# Shaping an antibody against the strand and helix surface of a DUF2694 protein

The only tryptophan in this DUF2694 family protein from Mycobacteriaceae sits on a strand beside a helical surface, and our starting antibody Fv is modelled across both features. The binding effects and structures described here may be plausible, but all are computed and none is measured.

Target sequence: MTEAHRAVHPSGTILWQSGRGGLMEAMQVTEGAFTQFADAEELAEAIQLTADVSFLKAAMQVRAELLSGHTPPSSKMATRDDLAEAERKLRNHGRSN

Starting Fv: VH: QVQLVQSGAEVKKPGSSVKVSCKASGGSLSILGASWVRQAPGQGLEWMGWILPILGTTNYAQKFQGRVIITADESSNTAYMELNSLKSEDTAVYYCAKRSRYYDSGGYLSSSLGFDIWGQGTMVTVSS VL: DIVLTQTPLSLPVSLGDQASISCRSSQSVDDNDFISGLHWYLQKPGQSPKLLIYKISNRASGVPDRFSGSGSGTDFTLKISRVEAEDLGVYFCSQSGGGFRQTFGAGTKLELK

Folding the sequences together gives this model.
Amino acid sequence: MTEAHRAVHPSGTILWQSGRGGLMEAMQVTEGAFTQFADAEELAEAIQLTADVSFLKAAMQVRAELLSGHTPPSSKMATRDDLAEAERKLRNHGRSN
Amino acid sequence: QVQLVQSGAEVKKPGSSVKVSCKASGGSLSILGASWVRQAPGQGLEWMGWILPILGTTNYAQKFQGRVIITADESSNTAYMELNSLKSEDTAVYYCAKRSRYYDSGGYLSSSLGFDIWGQGTMVTVSS
Amino acid sequence: DIVLTQTPLSLPVSLGDQASISCRSSQSVDDNDFISGLHWYLQKPGQSPKLLIYKISNRASGVPDRFSGSGSGTDFTLKISRVEAEDLGVYFCSQSGGGFRQTFGAGTKLELK
């Protein structure tokens, strides 16, 4: 059973869901997003940061599968530190001003 | 209310390309996204792909991967669909469409929704 | 890929009849998630498709209440309680999938006997 790799912007107005391998599955943007952010650039950044966290969660699933199958992950593959940094950026985006 | 107006009919030779435009009014395509669906004469509907213009993110149906390019110009609120290496089987009406947005209890955009607004369609005829 | 099978492909009716159109999916619909959704469209001759029903049973704005959608899992039905002349045309079911993908059924032509 494939787990959903979901991220939500701190404002609650943006959701991104990725499937296995980071393929985009779903996005939802509530009407509040159109007034939450000062301009299109800020909204685009909010969407991108939310997507990044979702993608990295999906990447961590693949990483774990490689390790359990005794195949070492490539040195280019994202790590849990990359996910933690993306999560920090997303969290702080809801607090920027 | 959002309206989608498409460019006019085209006649093309096999091997050439076509680029169809879809201009939105009454709402921004940048956040709403734009999808392209085609219909061959007497046939059903076929999803081709989608763009989210604010990010430039696209997703294409596997059948069209490598032949279709979907783009947008945010300043003109216009999406474009380019189909390359045309064949007679590409003769169809090409529609742009957008997903539903609801206002009764708060509006939203969701990938799980259907297409509530469609362009008028653009007939593309590919003949030798 | 999701495959939608509509039955019948042609449905001859008299005005005032009840009509029922079936759509079967190769992939289950979960109405409570953000990925899947099953929708119905009407396309009249020479026109763009028009959304009738979204997410199984919700009527789109301006759609008369003689149209109803139902179903769960993989089996879905569109019903018209009393067919009027303006209802004639081709009905398509459609299913949302991952990545903003949409799949369409082959269509059901509702036509006069």

Numbering runs sequentially along each chain, not by an antibody scheme. At the start, CDR-H3 makes backbone hydrogen bonds to target M27, V29 and E31, while CDR-H2 covers target W16 and the adjacent helix. Each variant is built on the running best.

## The central strand and its hydrophobic flanks

Variant 1 is heavy-chain I31→F/S111→Y. In CDR-H1, I31 rests against target F34 and L43, while S111 in CDR-H3 touches target A26 and hydrogen-bonds to the M27 backbone. The variant ranks lower than the start. It has no reliable placement, so I can only infer that the rings crowd the site or that the serine hydroxyl is missed.

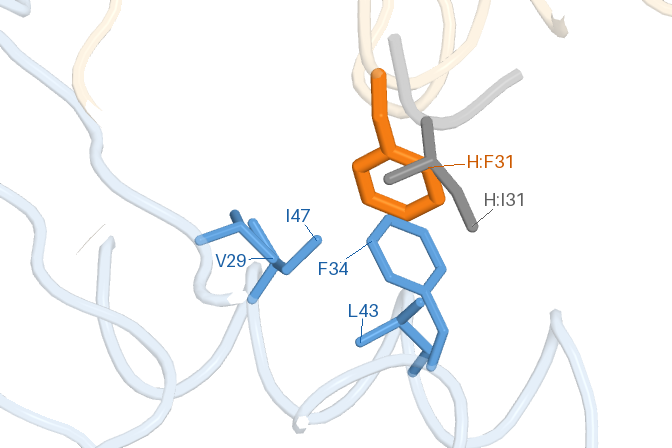
Heavy-chain I31→F near target F34 and L43, with the old side chain gray, the new one orange and target residues blue. These views use one predicted model apiece and draw its polar contacts as dashes; the text follows the consensus of the predictions, so the two can differ.

Variant 2 makes heavy-chain L52→R/T57→V in CDR-H2, where L52 contacts target M27 and T57 grazes M24. It is expected to be a weaker binder. Its contacts are uncertain, but a charge at position 52 may suit these nonpolar surroundings poorly.

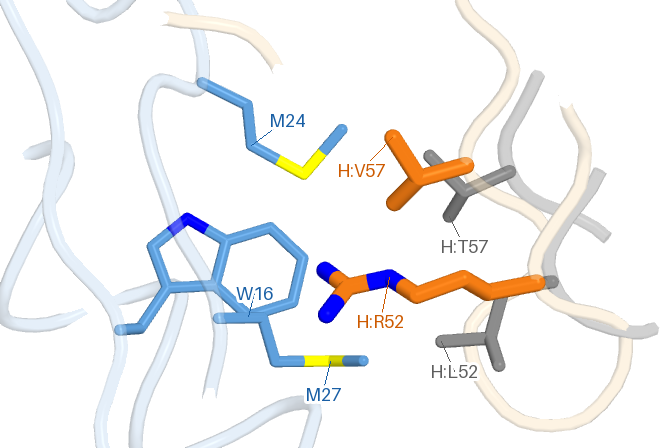
Heavy-chain L52→R/T57→V overlaid on the earlier pose, near target W16, M24 and M27.

Variant 3 combines heavy-chain W50→K with light-chain F34→S. The tryptophan lies against target M24, and the phenylalanine against target R6, L15 and Q28. The pair ranks lower, with no dependable structure. Losing aromatic surface from both CDR-H2 and CDR-L1 is a plausible cause.

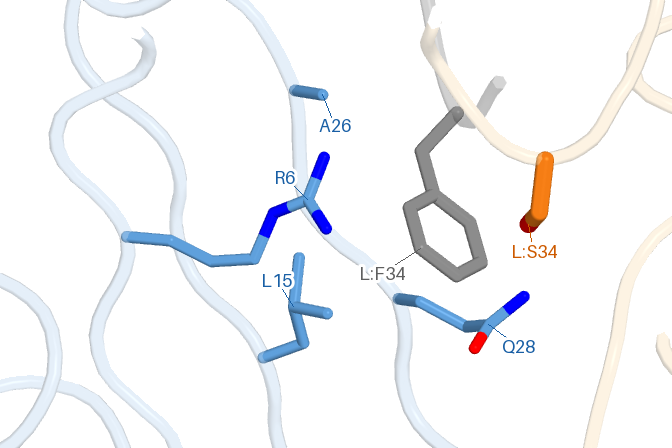
Light-chain F34→S overlaid on the earlier pose, near target R6, L15 and Q28.

Variant 4 is heavy-chain S30→T/G106→I/Y108→S. S30 has no consistent partner, G106 brushes target E31, and Y108 leans on target Q28. Weaker binding is predicted. The geometry is unresolved, though replacing glycine with a branched residue could strain CDR-H3.

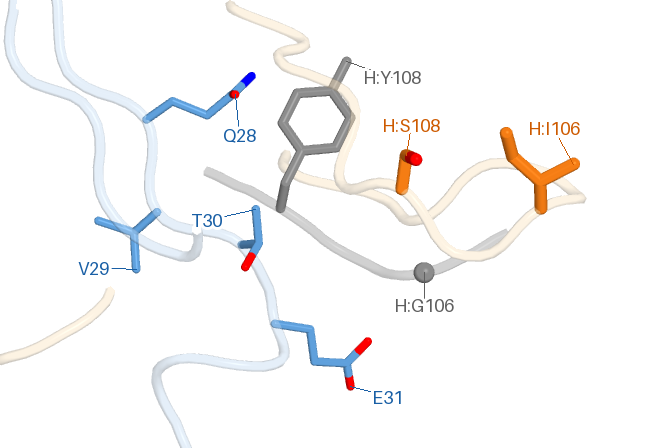
Heavy-chain G106→I/Y108→S overlaid on the earlier pose, along target Q28 to E31.

Variant 5, heavy-chain I31→M/Y108→L/S110→T, revisits the contacts with target F34, L43 and Q28, and changes a serine that skims M27 and Q28. It ranks lower. These mutations are fairly mild, and without a trustworthy pose the contacts offer no explanation.

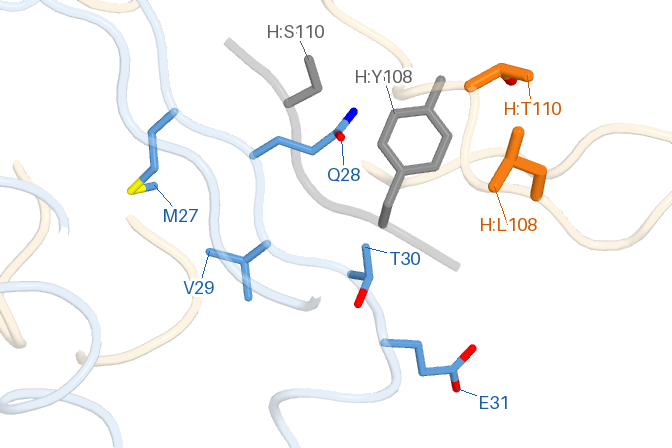
Heavy-chain Y108→L/S110→T overlaid on the earlier pose, along target M27 to E31.

Variant 6 is heavy-chain L55→W/L109→V. L55 nestles among target W16, A44 and I47, and L109 pairs its backbone with target V29. This is expected to be a weaker binder. Its placement is unclear, but tryptophan may be too bulky beside the helix.

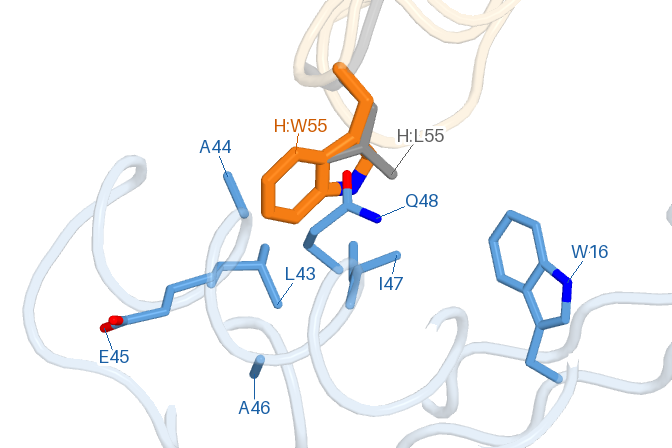
Heavy-chain L55→W overlaid on the earlier pose, near target W16, A44 and I47.

Variant 7 joins heavy-chain Y108→Q/L109→S, opposite target Q28 and V29, with light-chain F100→M, where the ring covers target M24 and M27. It ranks lower and settles into no convincing pose. Stripping hydrophobic surface from along the strand may be the cost.

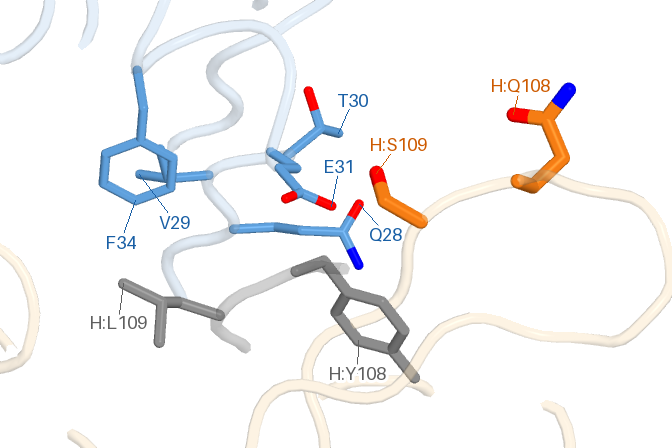
Heavy-chain Y108→Q/L109→S overlaid on the earlier pose, near target Q28, V29 and F34.

Variant 8 makes light-chain G98→K/G99→W in CDR-L3. G98 lightly touches target M24 and E25, and G99 forms backbone hydrogen bonds with them. The prediction is a weaker binder, so the start remains the running best. The structure is uncertain, but large side chains could keep the backbones apart.

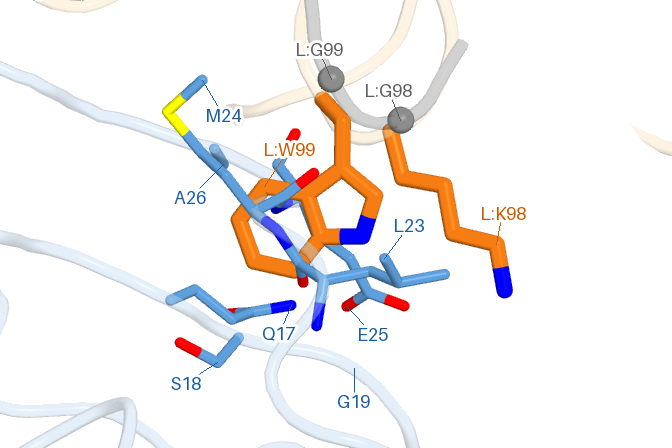
Light-chain G98→K/G99→W overlaid on the earlier pose, near target M24 and E25.

## CDR-H2 and the helix face

Variant 9 is heavy-chain T57→R alone, at the position that grazes target M24. It ranks higher and becomes the running best. The arginine only brushes target W16, M24 and A51. Elsewhere, heavy-chain L32, L52 and I54 gain contacts with target M27, W16 and I47 respectively, while heavy-chain S111 loses its packing against A26. The benefit may therefore come from a subtle reseating of the loops.

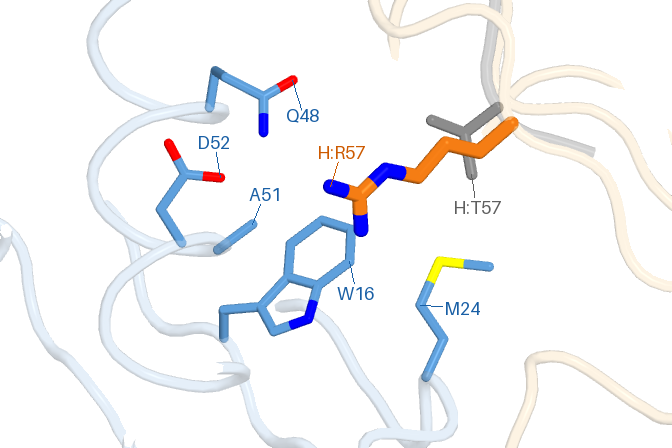
Heavy-chain T57→R near target W16, M24, A51 and D52.

Variant 10 adds heavy-chain I54→R/L55→G/L109→Y. In the running best, I54 contacts target A44 and I47, L55 contacts W16, I47 and Q48, and L109 lies against V29 and F34. It is expected to be a stronger binder, and all three mutations carry forward.

Heavy-chain R54 now forms a salt bridge with target E41, lies along A44 and E45, and hydrogen-bonds to Q48. Heavy-chain Y109 keeps the backbone bond to target V29 and the F34 contact, and adds a hydrogen bond to E31. G55 hardly reaches the target, but heavy-chain R57 now settles against target W16 and A51. Giving acidic residues polar partners probably helps, and glycine may make room, though no single mutation can take the credit.

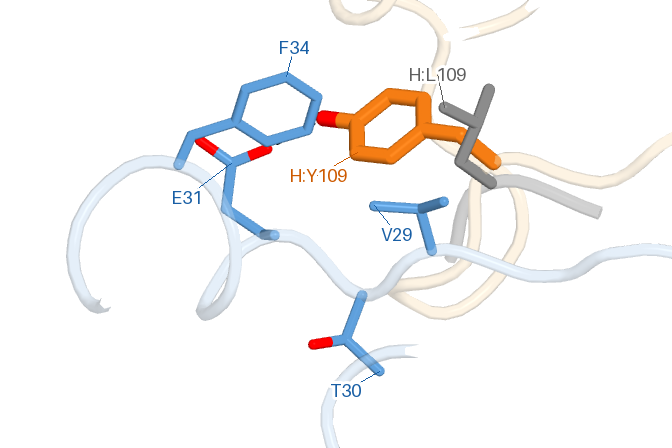
Heavy-chain L109→Y near target V29, E31 and F34.

Variant 11 pairs heavy-chain L52→V with light-chain I35→V. L52 sits against target W16, while I35 skims target Q17 and A26. It ranks far lower. No reliable pose emerges, but the shorter valine at position 52 might leave a gap beside the tryptophan.

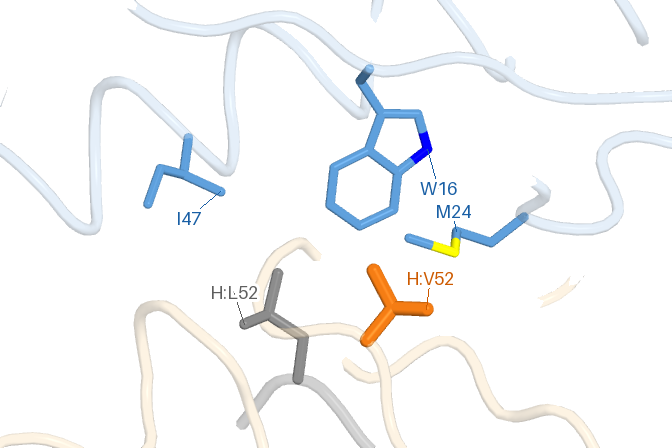
Heavy-chain L52→V overlaid on the earlier pose, near target W16, M24 and I47.

Variant 12 is heavy-chain S28→D, at a CDR-H1 position that just reaches target A40. It ranks about the same and is not kept. The aspartate is equally peripheral, which probably explains the result. Heavy-chain I31 trades target F34 for A40, and heavy-chain R54 loses its contact with E45.

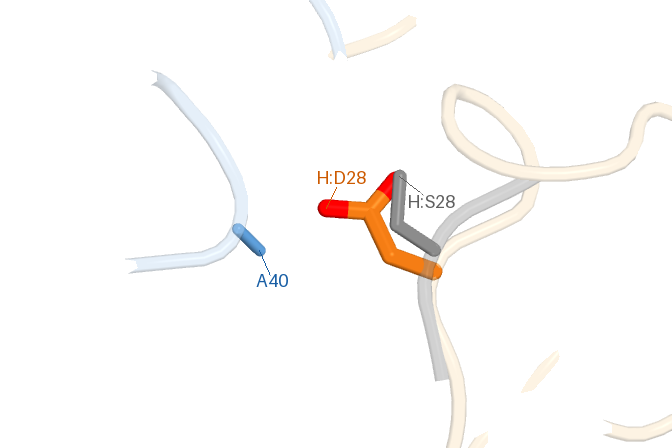
Heavy-chain S28→D beside target A40.

Variant 13 is heavy-chain S30→T/R57→K/S110→P. S30 lightly touches target A44, as S110 does M27 and Q28. By now R57 has a salt bridge to target D52 as well as its W16 and A51 contacts. A much weaker binder is expected, with no dependable geometry. Lysine lacks arginine's flat end group, and proline could distort the backbone pairing along the strand, so either might be responsible.

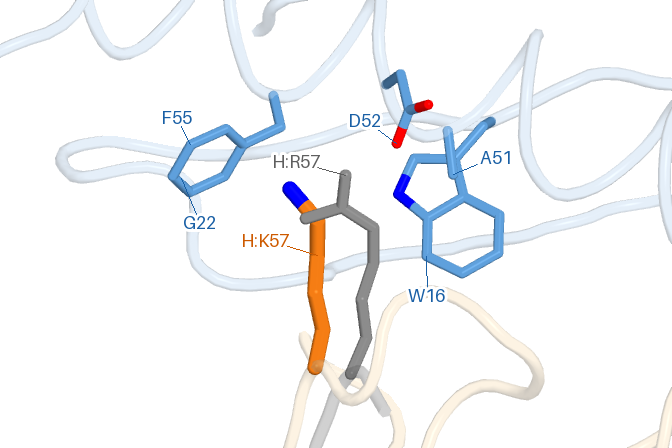
Heavy-chain R57→K overlaid on the earlier pose, near target W16, A51 and D52.

## The loops around target M27 and Q28

Variant 14 combines heavy-chain Y108→I with light-chain F34→W. The tyrosine contacts target Q28 and T30, and the phenylalanine contacts target R6, L15, Q17 and A26. It ranks higher, and both mutations are kept. The isoleucine retains Q28, the tryptophan gives up R6 but reaches M27 and Q28, and heavy-chain S110 also closes on Q28. Snugger packing around that glutamine is a plausible joint effect.

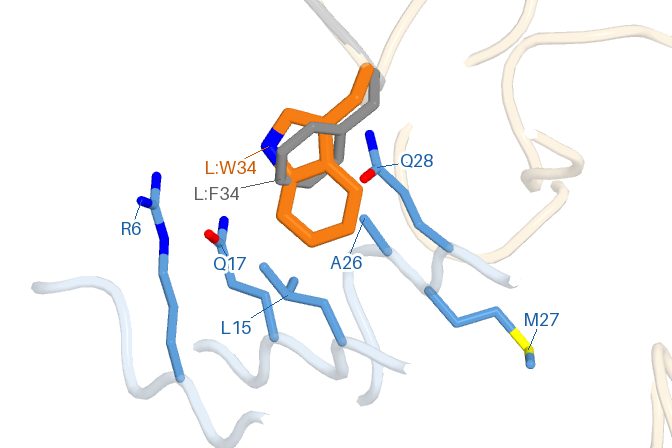
Light-chain F34→W near target L15, Q17, A26 and Q28.

Variant 15 is heavy-chain G55→A with light-chain I35→S. Both old residues make only glancing contacts, the glycine with target Q48 and the isoleucine with target Q17, E25 and A26. It ranks far lower and cannot be placed reliably. Such slight contacts do not explain the drop, although this version of CDR-H2 may need glycine's flexibility, or the isoleucine may support CDR-L1.

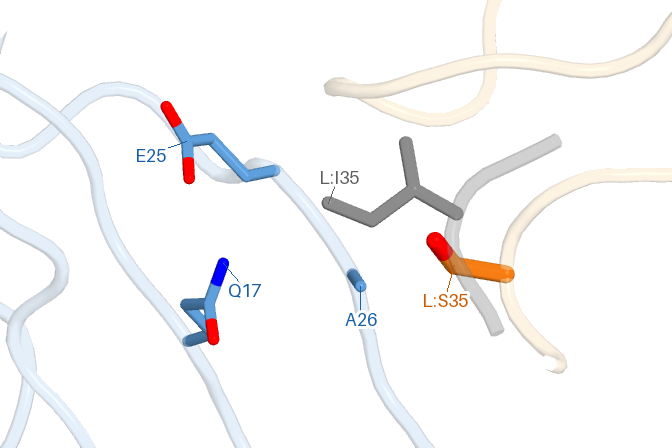
Light-chain I35→S overlaid on the earlier pose, near target Q17, E25 and A26.

Variant 16 makes heavy-chain L32→M/R99→P. L32 in CDR-H1 contacts target M27 and V29, while R99 in CDR-H3 has no lasting target contact. It is expected to be a stronger binder and becomes the running best. Methionine keeps only M27, and proline has no steady partner either, so the contacts do not account for the gain. An effect on loop shape is possible.

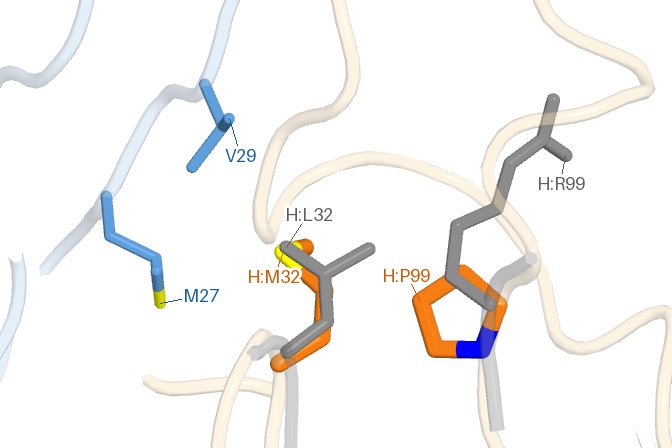
Heavy-chain L32→M/R99→P with target M27 and V29.

## The whole interface

Variant 16 is the overall best and ranks far higher than the start, with a confidently predicted interface. It carries heavy-chain L32→M/I54→R/L55→G/T57→R/R99→P/Y108→I/L109→Y and light-chain F34→W.

Final Fv: VH: QVQLVQSGAEVKKPGSSVKVSCKASGGSLSIMGASWVRQAPGQGLEWMGWILPRGGRTNYAQKFQGRVIITADESSNTAYMELNSLKSEDTAVYYCAKPSRYYDSGGIYSSSLGFDIWGQGTMVTVSS VL: DIVLTQTPLSLPVSLGDQASISCRSSQSVDDNDWISGLHWYLQKPGQSPKLLIYKISNRASGVPDRFSGSGSGTDFTLKISRVEAEDLGVYFCSQSGGGFRQTFGAGTKLELK

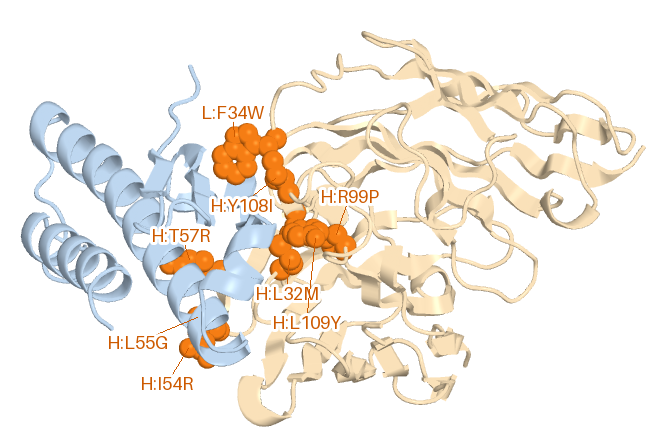
The final complex, with the target pale blue, the binder pale orange and side chains that differ from the start as orange spheres.

Along the strand, the predictions favor preserving the backbone bonds from heavy-chain G107, Y109 and S111 and light-chain G99. They favor nonpolar cover around those bonds: heavy-chain I31 on target F34 and L43, heavy-chain W50 and L52 on target W16, light-chain F100 on target M24 and M27, and heavy-chain I108 with light-chain W34 around target Q28. For the acidic residues they favor arginines, with heavy-chain R54, R57 and R101 meeting target E41, D52 and E31 respectively.

The predictions disfavor variants that crowd heavy-chain S111 or the CDR-L3 glycines, enlarge heavy-chain G55, shorten heavy-chain L52 or light-chain I35, or put proline at heavy-chain 110. All of those warnings come from combined mutations, so treat each individual position as a suspect only.